Editing a minibinder against Sebaldella PtsN

The target is the PTS IIA-like nitrogen-regulatory protein PtsN from Sebaldella.

Target sequence: MREIDKDLIFINMNFENKSELFGFIADELKKRNYVTDTYEEAVNKREEKFPTGFQLKNINIAMPHADPVNSRADKLVVLTLEKPVEFQNAEDKGMIGVNIVFGLVFHNRDKHIDYLMRLSNLIQDSGKLEKIKKSVTKDEIYDLLDETFK

Starting binder sequence: DEKEELIEEFVEEFGERHGLDSRIARLFFRDVLGIDLDDIDEENADEEFEEIEEEFEERLEEYLNQ

The predicted pose of the binder on its target:
């Protein structure tokens, strides 16, 4: 099963805030029929209620997602950000500047556990996160993720 | 408070046992199992945590055996 799609990797993006970022993600997923029309509103509401910002050693990330009812596929969206975008920290809801966004699109509940375990291994590897942030081509990010998620 | 400490200890130990970042583990409980740890009954916390981990292990085993 292919969870990584090079067409869902976006490098050095700029957004004013997380709502603009969610709009971009939702539009890209919707035009590929990976989500329903409800996805953008759902991901915005879920992030507000259950923030996904993670303050890590050198790189801060976020993992926004919506309930599977809003999805038609299992996909990963990767955004590297030229300037940090403000998200709430999952631990204390304080504001942090996020450098990489992993948009999670969950449809098949039976595959969530393995997927989350692999993602957890990725975020614990600061070297891989730094390589992703510094990547200049989609191929660099795709190859790293394909190796991590195989 | 004592409930928050119990939850934090469980999540950290669960993450170490299963190779998960503790914050990812919280996503798993909420998004995969439909469990909000803040809603556990402090009086029965040990039993509730054991049930949660048993369900995790069952789902992991089912996935690996397909």
């Amino acid at each position: 099963m292919r969870e990584i799609d090079k067409d869902l990797i976006f490098i050095n993006m700029n957004f004013e805030n997380k709502s603009e970022l969610f709009g971009f993600i939702a539009d890209e997923l919707k035009k590929r029929n990976y989500v329903t029309d409800t996805y953008e509103e759902a991901v915005n509401k879920r992030e507000e209620k259950f923030p996904t910002g993670f303050q890590l050693k050198n790189i801060n990330i976020a993992m926004p997602h919506a309930d599977p009812v809003n999805s038609r596929a299992d996909k990963l969206v990767v955004l590297t950000l030229e300037k940090p975008v403000e998200f709430q920290n999952a631990e204390d809801k304080g504001m942090i500047g996020v450098n990489i966004v992993f948009g999670l699109v969950f449809h098949n509940r039976d595959k969530h556990i393995d997927y989350l375990m692999r993602l957890s291994n990725l975020i614990q590897d600061s070297g891989k996160l730094e390589k992703i942030k510094k990547s200049v081509t989609k191929d660099e990010i795709y190859d790293l993720l394909d190796e991590t998620f195989k | 408070d004592e409930k928050e400490e119990l939850i934090e200890e469980f999540v950290e130990e669960f993450g170490e046992r299963h190779g998960l970042d503790s914050r990812i583990a919280r996503l798993f409980f909420r998004d995969v199992l439909g469990i909000d740890l803040d809603d556990i009954d402090e009086e029965n916390a040990d039993e509730e945590f054991e049930e949660i981990e048993e369900e995790f292990e069952e789902r992991l085993e089912e996935y690996l055996n397909q």

All structures and outcomes described here come from computation, and none from experiment.

Step 1. Problem: How does F28Y+D31E compare with the template, the best design so far and at present the starting binder? Solution: Predicted binding is essentially unchanged. The edits add a hydroxyl and lengthen an acidic side chain in the binder's second helix, but neither design is placed reliably on the target. The template stays.

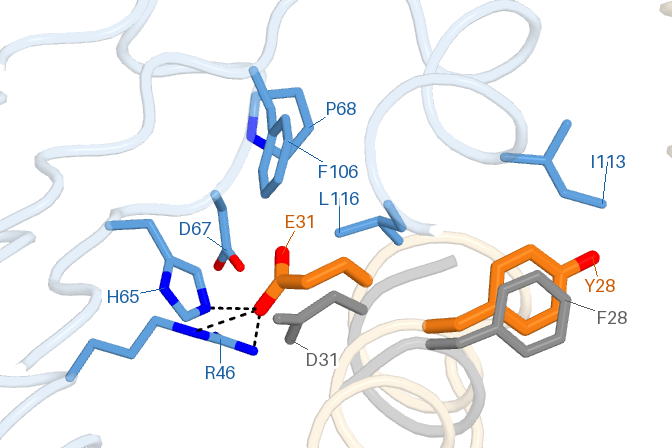
F28Y+D31E with target Arg46, His65 and Leu116, showing old side chains in gray, new ones in orange and target residues in blue. These views use one predicted model apiece and draw its polar contacts as dashes; the text follows the consensus of the predictions, so the two can differ.

Step 2. Problem: What does R23Y+Y63H do? Solution: It scores about level with the template and is dropped. The binder exchanges a positive charge for an aromatic ring in its second helix and gets a smaller ring in its third. Its placement remains too uncertain to assign contacts.

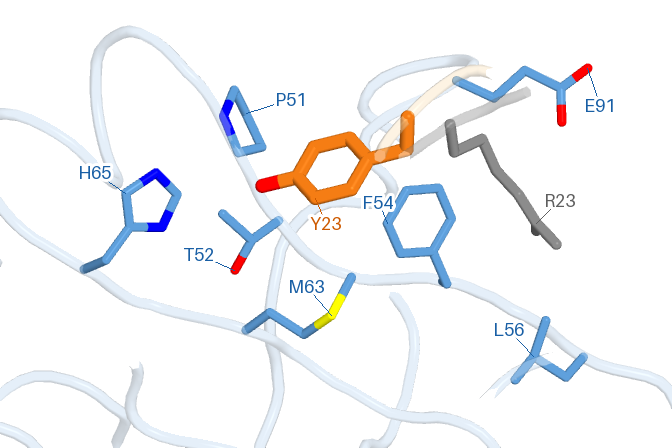
R23Y with target Phe54, Leu56 and Glu91.

Step 3. Problem: Does D21E+R30H make a difference? Solution: The calculation has no real preference, so the template stands. Lengthening an acid in a binder loop and replacing an arginine in the second helix still yields no dependable docking arrangement.

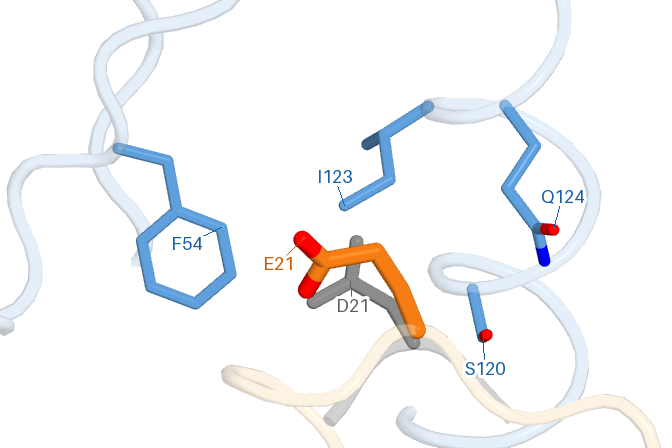
D21E with target Ser120, Ile123 and Gln124.

Step 4. Problem: How does I24Q+F28E fare? Solution: It scores below the template and is discarded. Two hydrophobic side chains on the binder's second helix become polar, possibly removing surface that could be buried. With neither design reliably docked, contacts cannot confirm this.

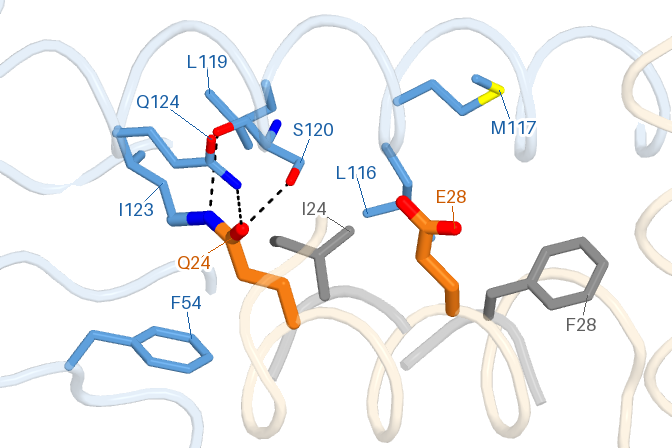
I24Q+F28E with target Phe54, Leu116 and Met117.

Step 5. Problem: What follows from E8S+I24M? Solution: The modelled interface improves, and this becomes the template. The binder now has a defined position, with its Met24 nestled among the target's Phe54, Met63, Leu116, Leu119, Ser120 and Ile123. A flexible, unbranched side chain plausibly suits this mostly hydrophobic pocket. Ser8, in the binder's first helix, makes no consistent contact, though neither edit is tested alone.

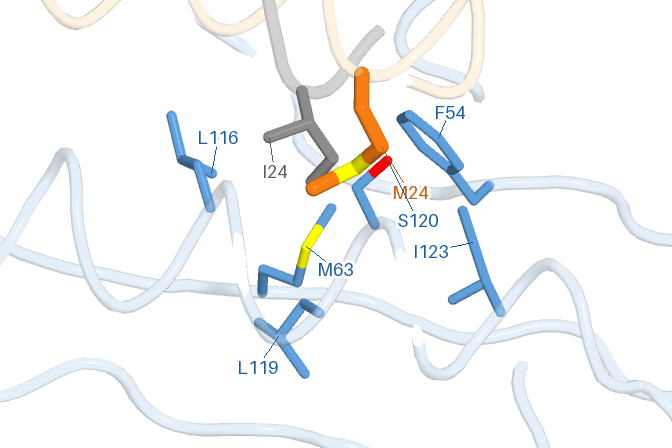
I24M with target Phe54, Met63, Leu116 and Ile123.

Step 6. Problem: What is the effect of R23E+R30S? Solution: The pair is predicted to weaken binding and is rejected. In the template, binder Arg23 touches target Phe54 and Glu91 and hydrogen-bonds to the Gln55 backbone. Binder Arg30 lies against target Phe50 and hydrogen-bonds to the backbone there and at Pro51. The variant has no reliable placement, suggesting that these contacts outweigh any repulsion between Arg30 and the target's Arg46.

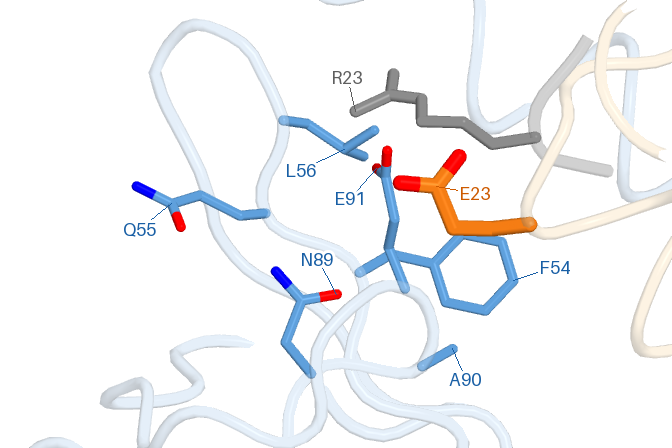
R23E with target Phe54, Gln55 and Glu91.

Step 7. Problem: How does the calculation treat G19Y+L27W? Solution: The pair is disfavored, and the template stays. The binder's loop residue Gly19 only grazes target Asn121 and Gln124, while its Leu27 rests on target Phe54. With two large rings in their place, the docking becomes uncertain, perhaps through crowding.

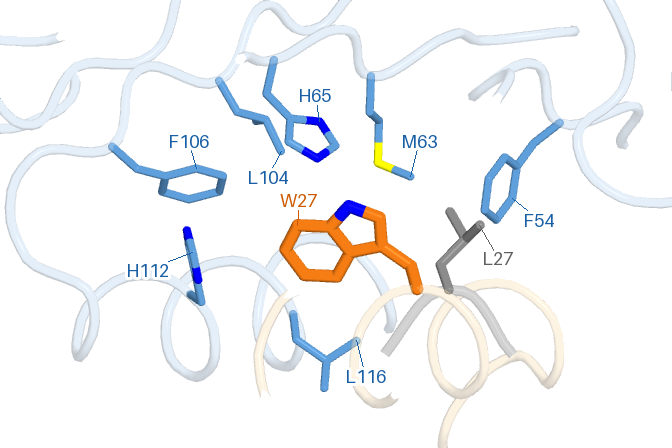
L27W with target Phe54, Met63, His65 and Leu116.

Step 8. Problem: Where does L20I+V32L leave the design? Solution: Predicted binding is greatly improved, making this the new template. Binder Ile20 keeps leucine's contact with target Met117. Binder Leu32 meets target Ile113 and Leu116, where valine met His112 and Ile113. Nearby, the binder's Phe28 shifts from target Ile113 to Met117, its Arg23 leaves Phe54 and Gln55 for Leu56, and its Asp21 reaches Gln124. The pair may seat the binder better along the target's hydrophobic helix face.

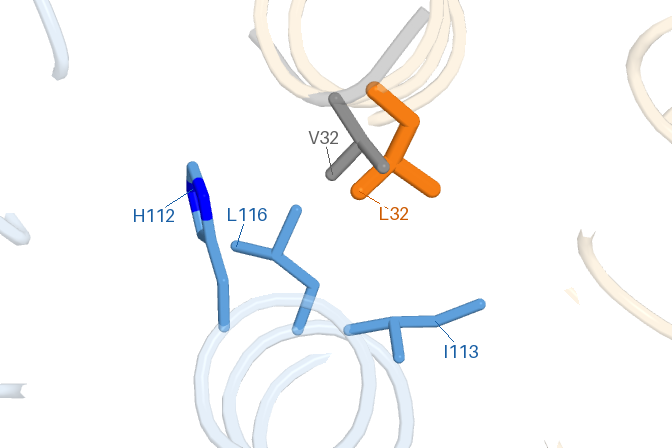
V32L with target His112, Ile113 and Leu116.

Step 9. Problem: What comes of I35V+E55R? Solution: It scores above the template and replaces it. Neither binder position, 35 in a loop or 55 in the third helix, touches the target consistently before or after. The contacts do not explain this gain.

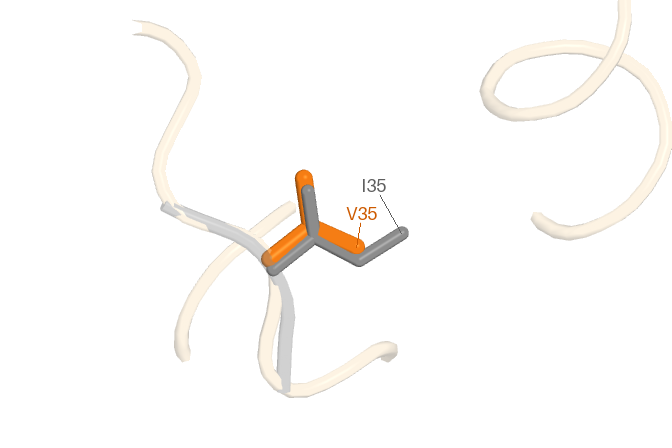
I35V, with no target residue near enough to be drawn.

Step 10. Problem: How does R23N+R59E perform? Solution: The modelled interface deteriorates sharply, and the edits are dropped. Binder Asn23 touches target Phe54 instead of Leu56 and Glu91. Binder Glu59 forms a salt bridge with target Arg109, but gives up arginine's salt bridge to Asp110, hydrogen bond to the Arg109 backbone and contact with Ile113. Replacing a like-charge pairing with an attractive one apparently cannot offset the combined losses.

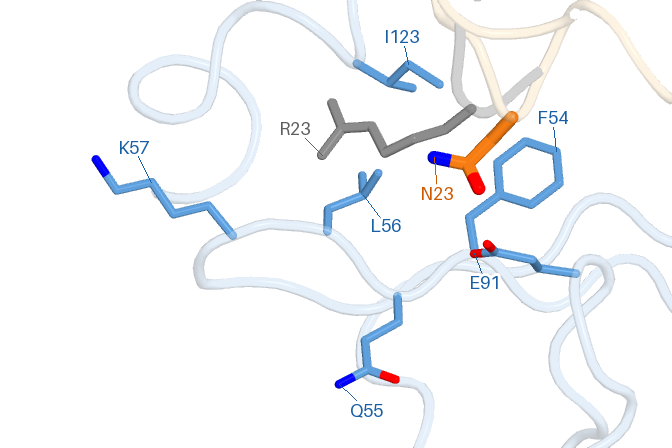
R23N with target Phe54, Leu56 and Glu91.

Step 11. Problem: And R23N+L60I? Solution: This scores far below the template, which is retained. Binder Asn23 again misses target Leu56 and Glu91. In the third helix, binder Leu60 sits against target Met117, whereas isoleucine only brushes Met117 and Ile113. Two poor results with Asn23 suggest that reach matters there, although its partner edits could also be responsible.

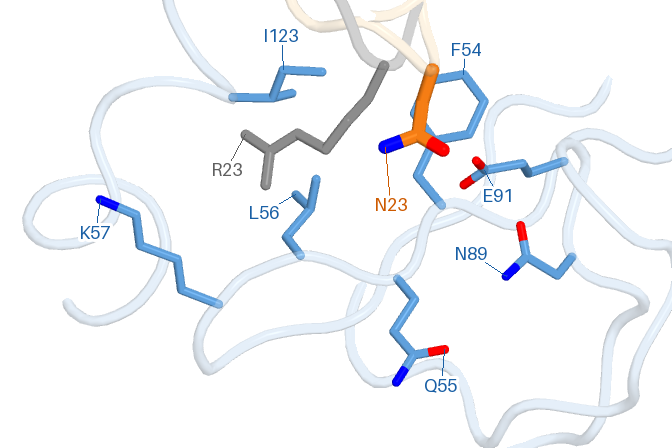
R23N with target Gln55, Leu56 and Glu91.

Step 12. Problem: What happens with R30K+D31N? Solution: Predicted binding is much reduced, so neither edit is kept. Binder Lys30 preserves the contact with target Phe50. Binder Asn31 still hydrogen-bonds to target His65, but loses aspartate's salt bridge to Arg46, hydrogen bond to His112 and contact with Leu116. Binder Leu27 also slips off target Thr52 and Phe54. The missing negative charge is a likely contributor.

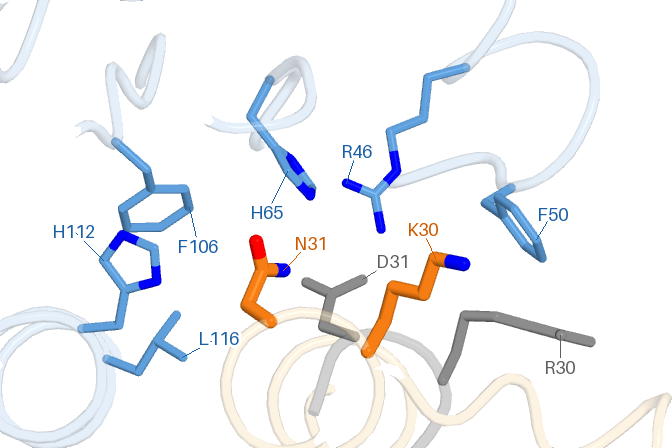
R30K+D31N with target Arg46, Phe50, His65 and His112.

Step 13. Problem: How is R59H+Y63F judged? Solution: The calculation strongly disfavors it, leaving the template in place. Binder His59 only skims target Ile113 and lacks arginine's bonds to Arg109 and Asp110. Binder Phe63 still lies against target Ile113 and Asp114, but has no hydroxyl to hydrogen-bond with Asp114. The third helix thus loses polar links at both positions, which probably explains the drop.

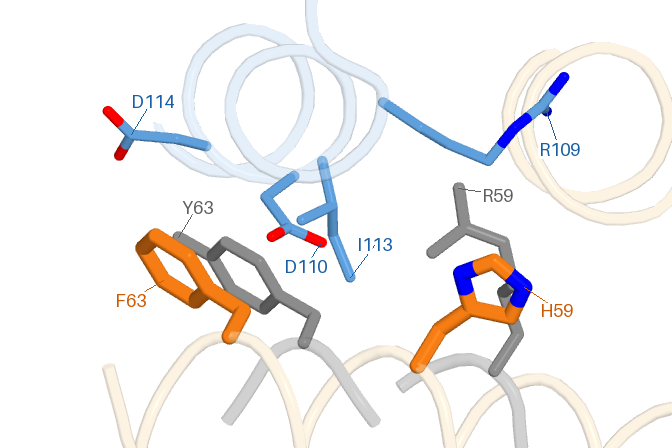
R59H+Y63F with target Arg109, Asp110, Ile113 and Asp114.

Step 14. Problem: What does D31E+Y63D bring? Solution: It is predicted to weaken binding greatly and is set aside. Binder Glu31 keeps the salt bridge to target Arg46, but loses both histidine hydrogen bonds and approaches the like-charged Asp67. Binder Asp63 touches target Ile113 but no longer Asp114. Charge alone may be insufficient at position 31, though the loss of the tyrosine clouds that inference.

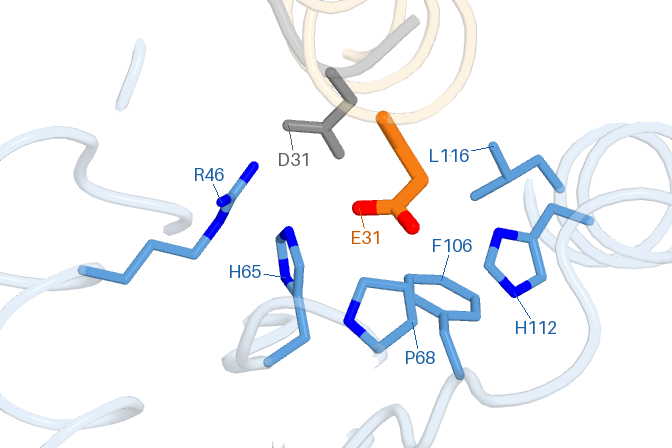
D31E with target Arg46, His65, Phe106 and His112.

Step 15. Problem: What is the result of I20L+L60M? Solution: The variant scores below the template and is not adopted. Binder Leu20, the original residue, still touches target Met117, and binder Met60 adds Ile113 to its contact with Met117. No contact is lost, so the cause of the decline is unclear.

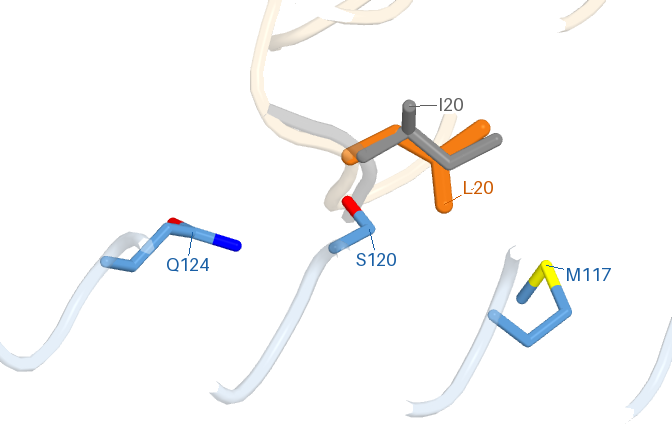
I20L with target Met117, Ser120 and Gln124.

Step 16. Problem: Does G19D+Q66K change the picture? Solution: Predicted binding is about the same, and the template stays. Like glycine, binder Asp19 only grazes target Ser120, Asn121 and Gln124. Lys66, at the binder's end, adds a salt bridge to its existing contact with target Asp110. Such a peripheral bridge may be worth little in competition with water.

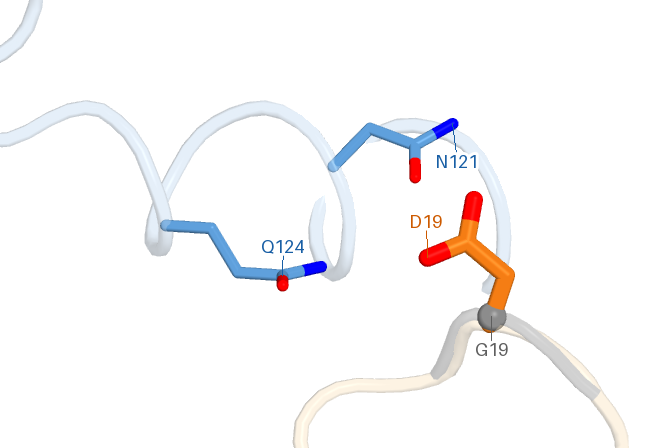
G19D with target Asn121 and Gln124.

Step 17. Problem: How does M24L+R59E compare? Solution: The modelled interface deteriorates markedly, and the pair is rejected. Binder Leu24 stays in the target pocket but loses Leu116. Binder Glu59 again pairs with target Arg109 at the expense of Asp110 and Ile113. Every replacement of Arg59 has accompanied a large drop, so the cost of Leu24 itself is uncertain.

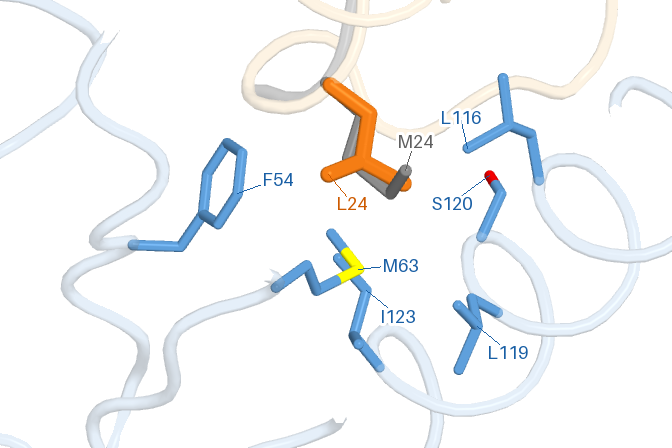
M24L with target Phe54, Met63, Leu116 and Ile123.

Step 18. Problem: What about D21S+R30G? Solution: Predicted binding falls steeply, and the template is kept. Binder Asp21 makes a backbone hydrogen bond to target Ser120 and touches Ile123 and Gln124, while binder Arg30 rests on target Phe50. The variant cannot be placed reliably. Glycine removes the side chain that meets Phe50 and may also loosen the binder's second helix.

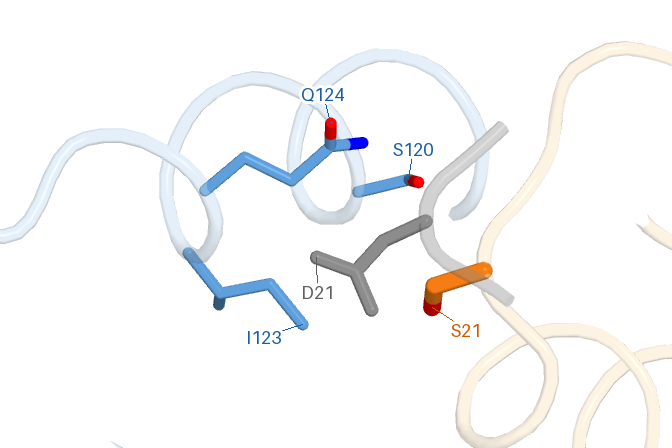
D21S with target Ser120, Ile123 and Gln124.

The best design is the template from step 9, carrying E8S+L20I+I24M+V32L+I35V+E55R. It scores far above the start and has a confidently predicted interface.

Final binder sequence: DEKEELISEFVEEFGERHGIDSRMARLFFRDLLGVDLDDIDEENADEEFEEIEERFEERLEEYLNQ

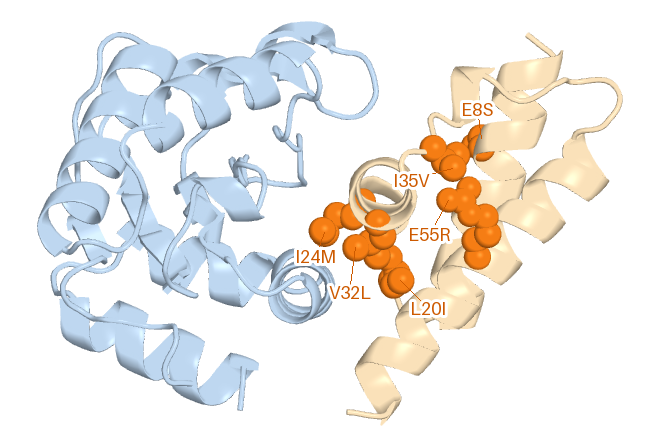
The final complex, with the target pale blue, the binder pale orange and side chains that differ from the start as orange spheres.

What does this target want from a binder? Since every step pairs two edits, preferences at single positions are inferences. The predictions favor a hydrophobic face built on the binder's second helix, with Met24, Leu27, Phe28 and Leu32 covering the target's Phe54, Met63, Ile113, Leu116, Met117 and Ile123. Binder Ile20 and Leu60 add cover for target Met117.

Around that core, they favor a short acid at binder position 31 for target Arg46, His65 and His112, arginine at 59 for target Asp110, and tyrosine at 63 for target Asp114. They also favor keeping binder Asp21 beside target Ser120 and the long binder arginines at 23 and 30, which reach target Leu56, Glu91 and Phe50.

The calculations disfavor designs that make the core polar, put tryptophan at 27, shorten those arginines, or neutralize or lengthen Asp31. An added salt bridge or hydrophobic contact does not by itself ensure better predicted binding.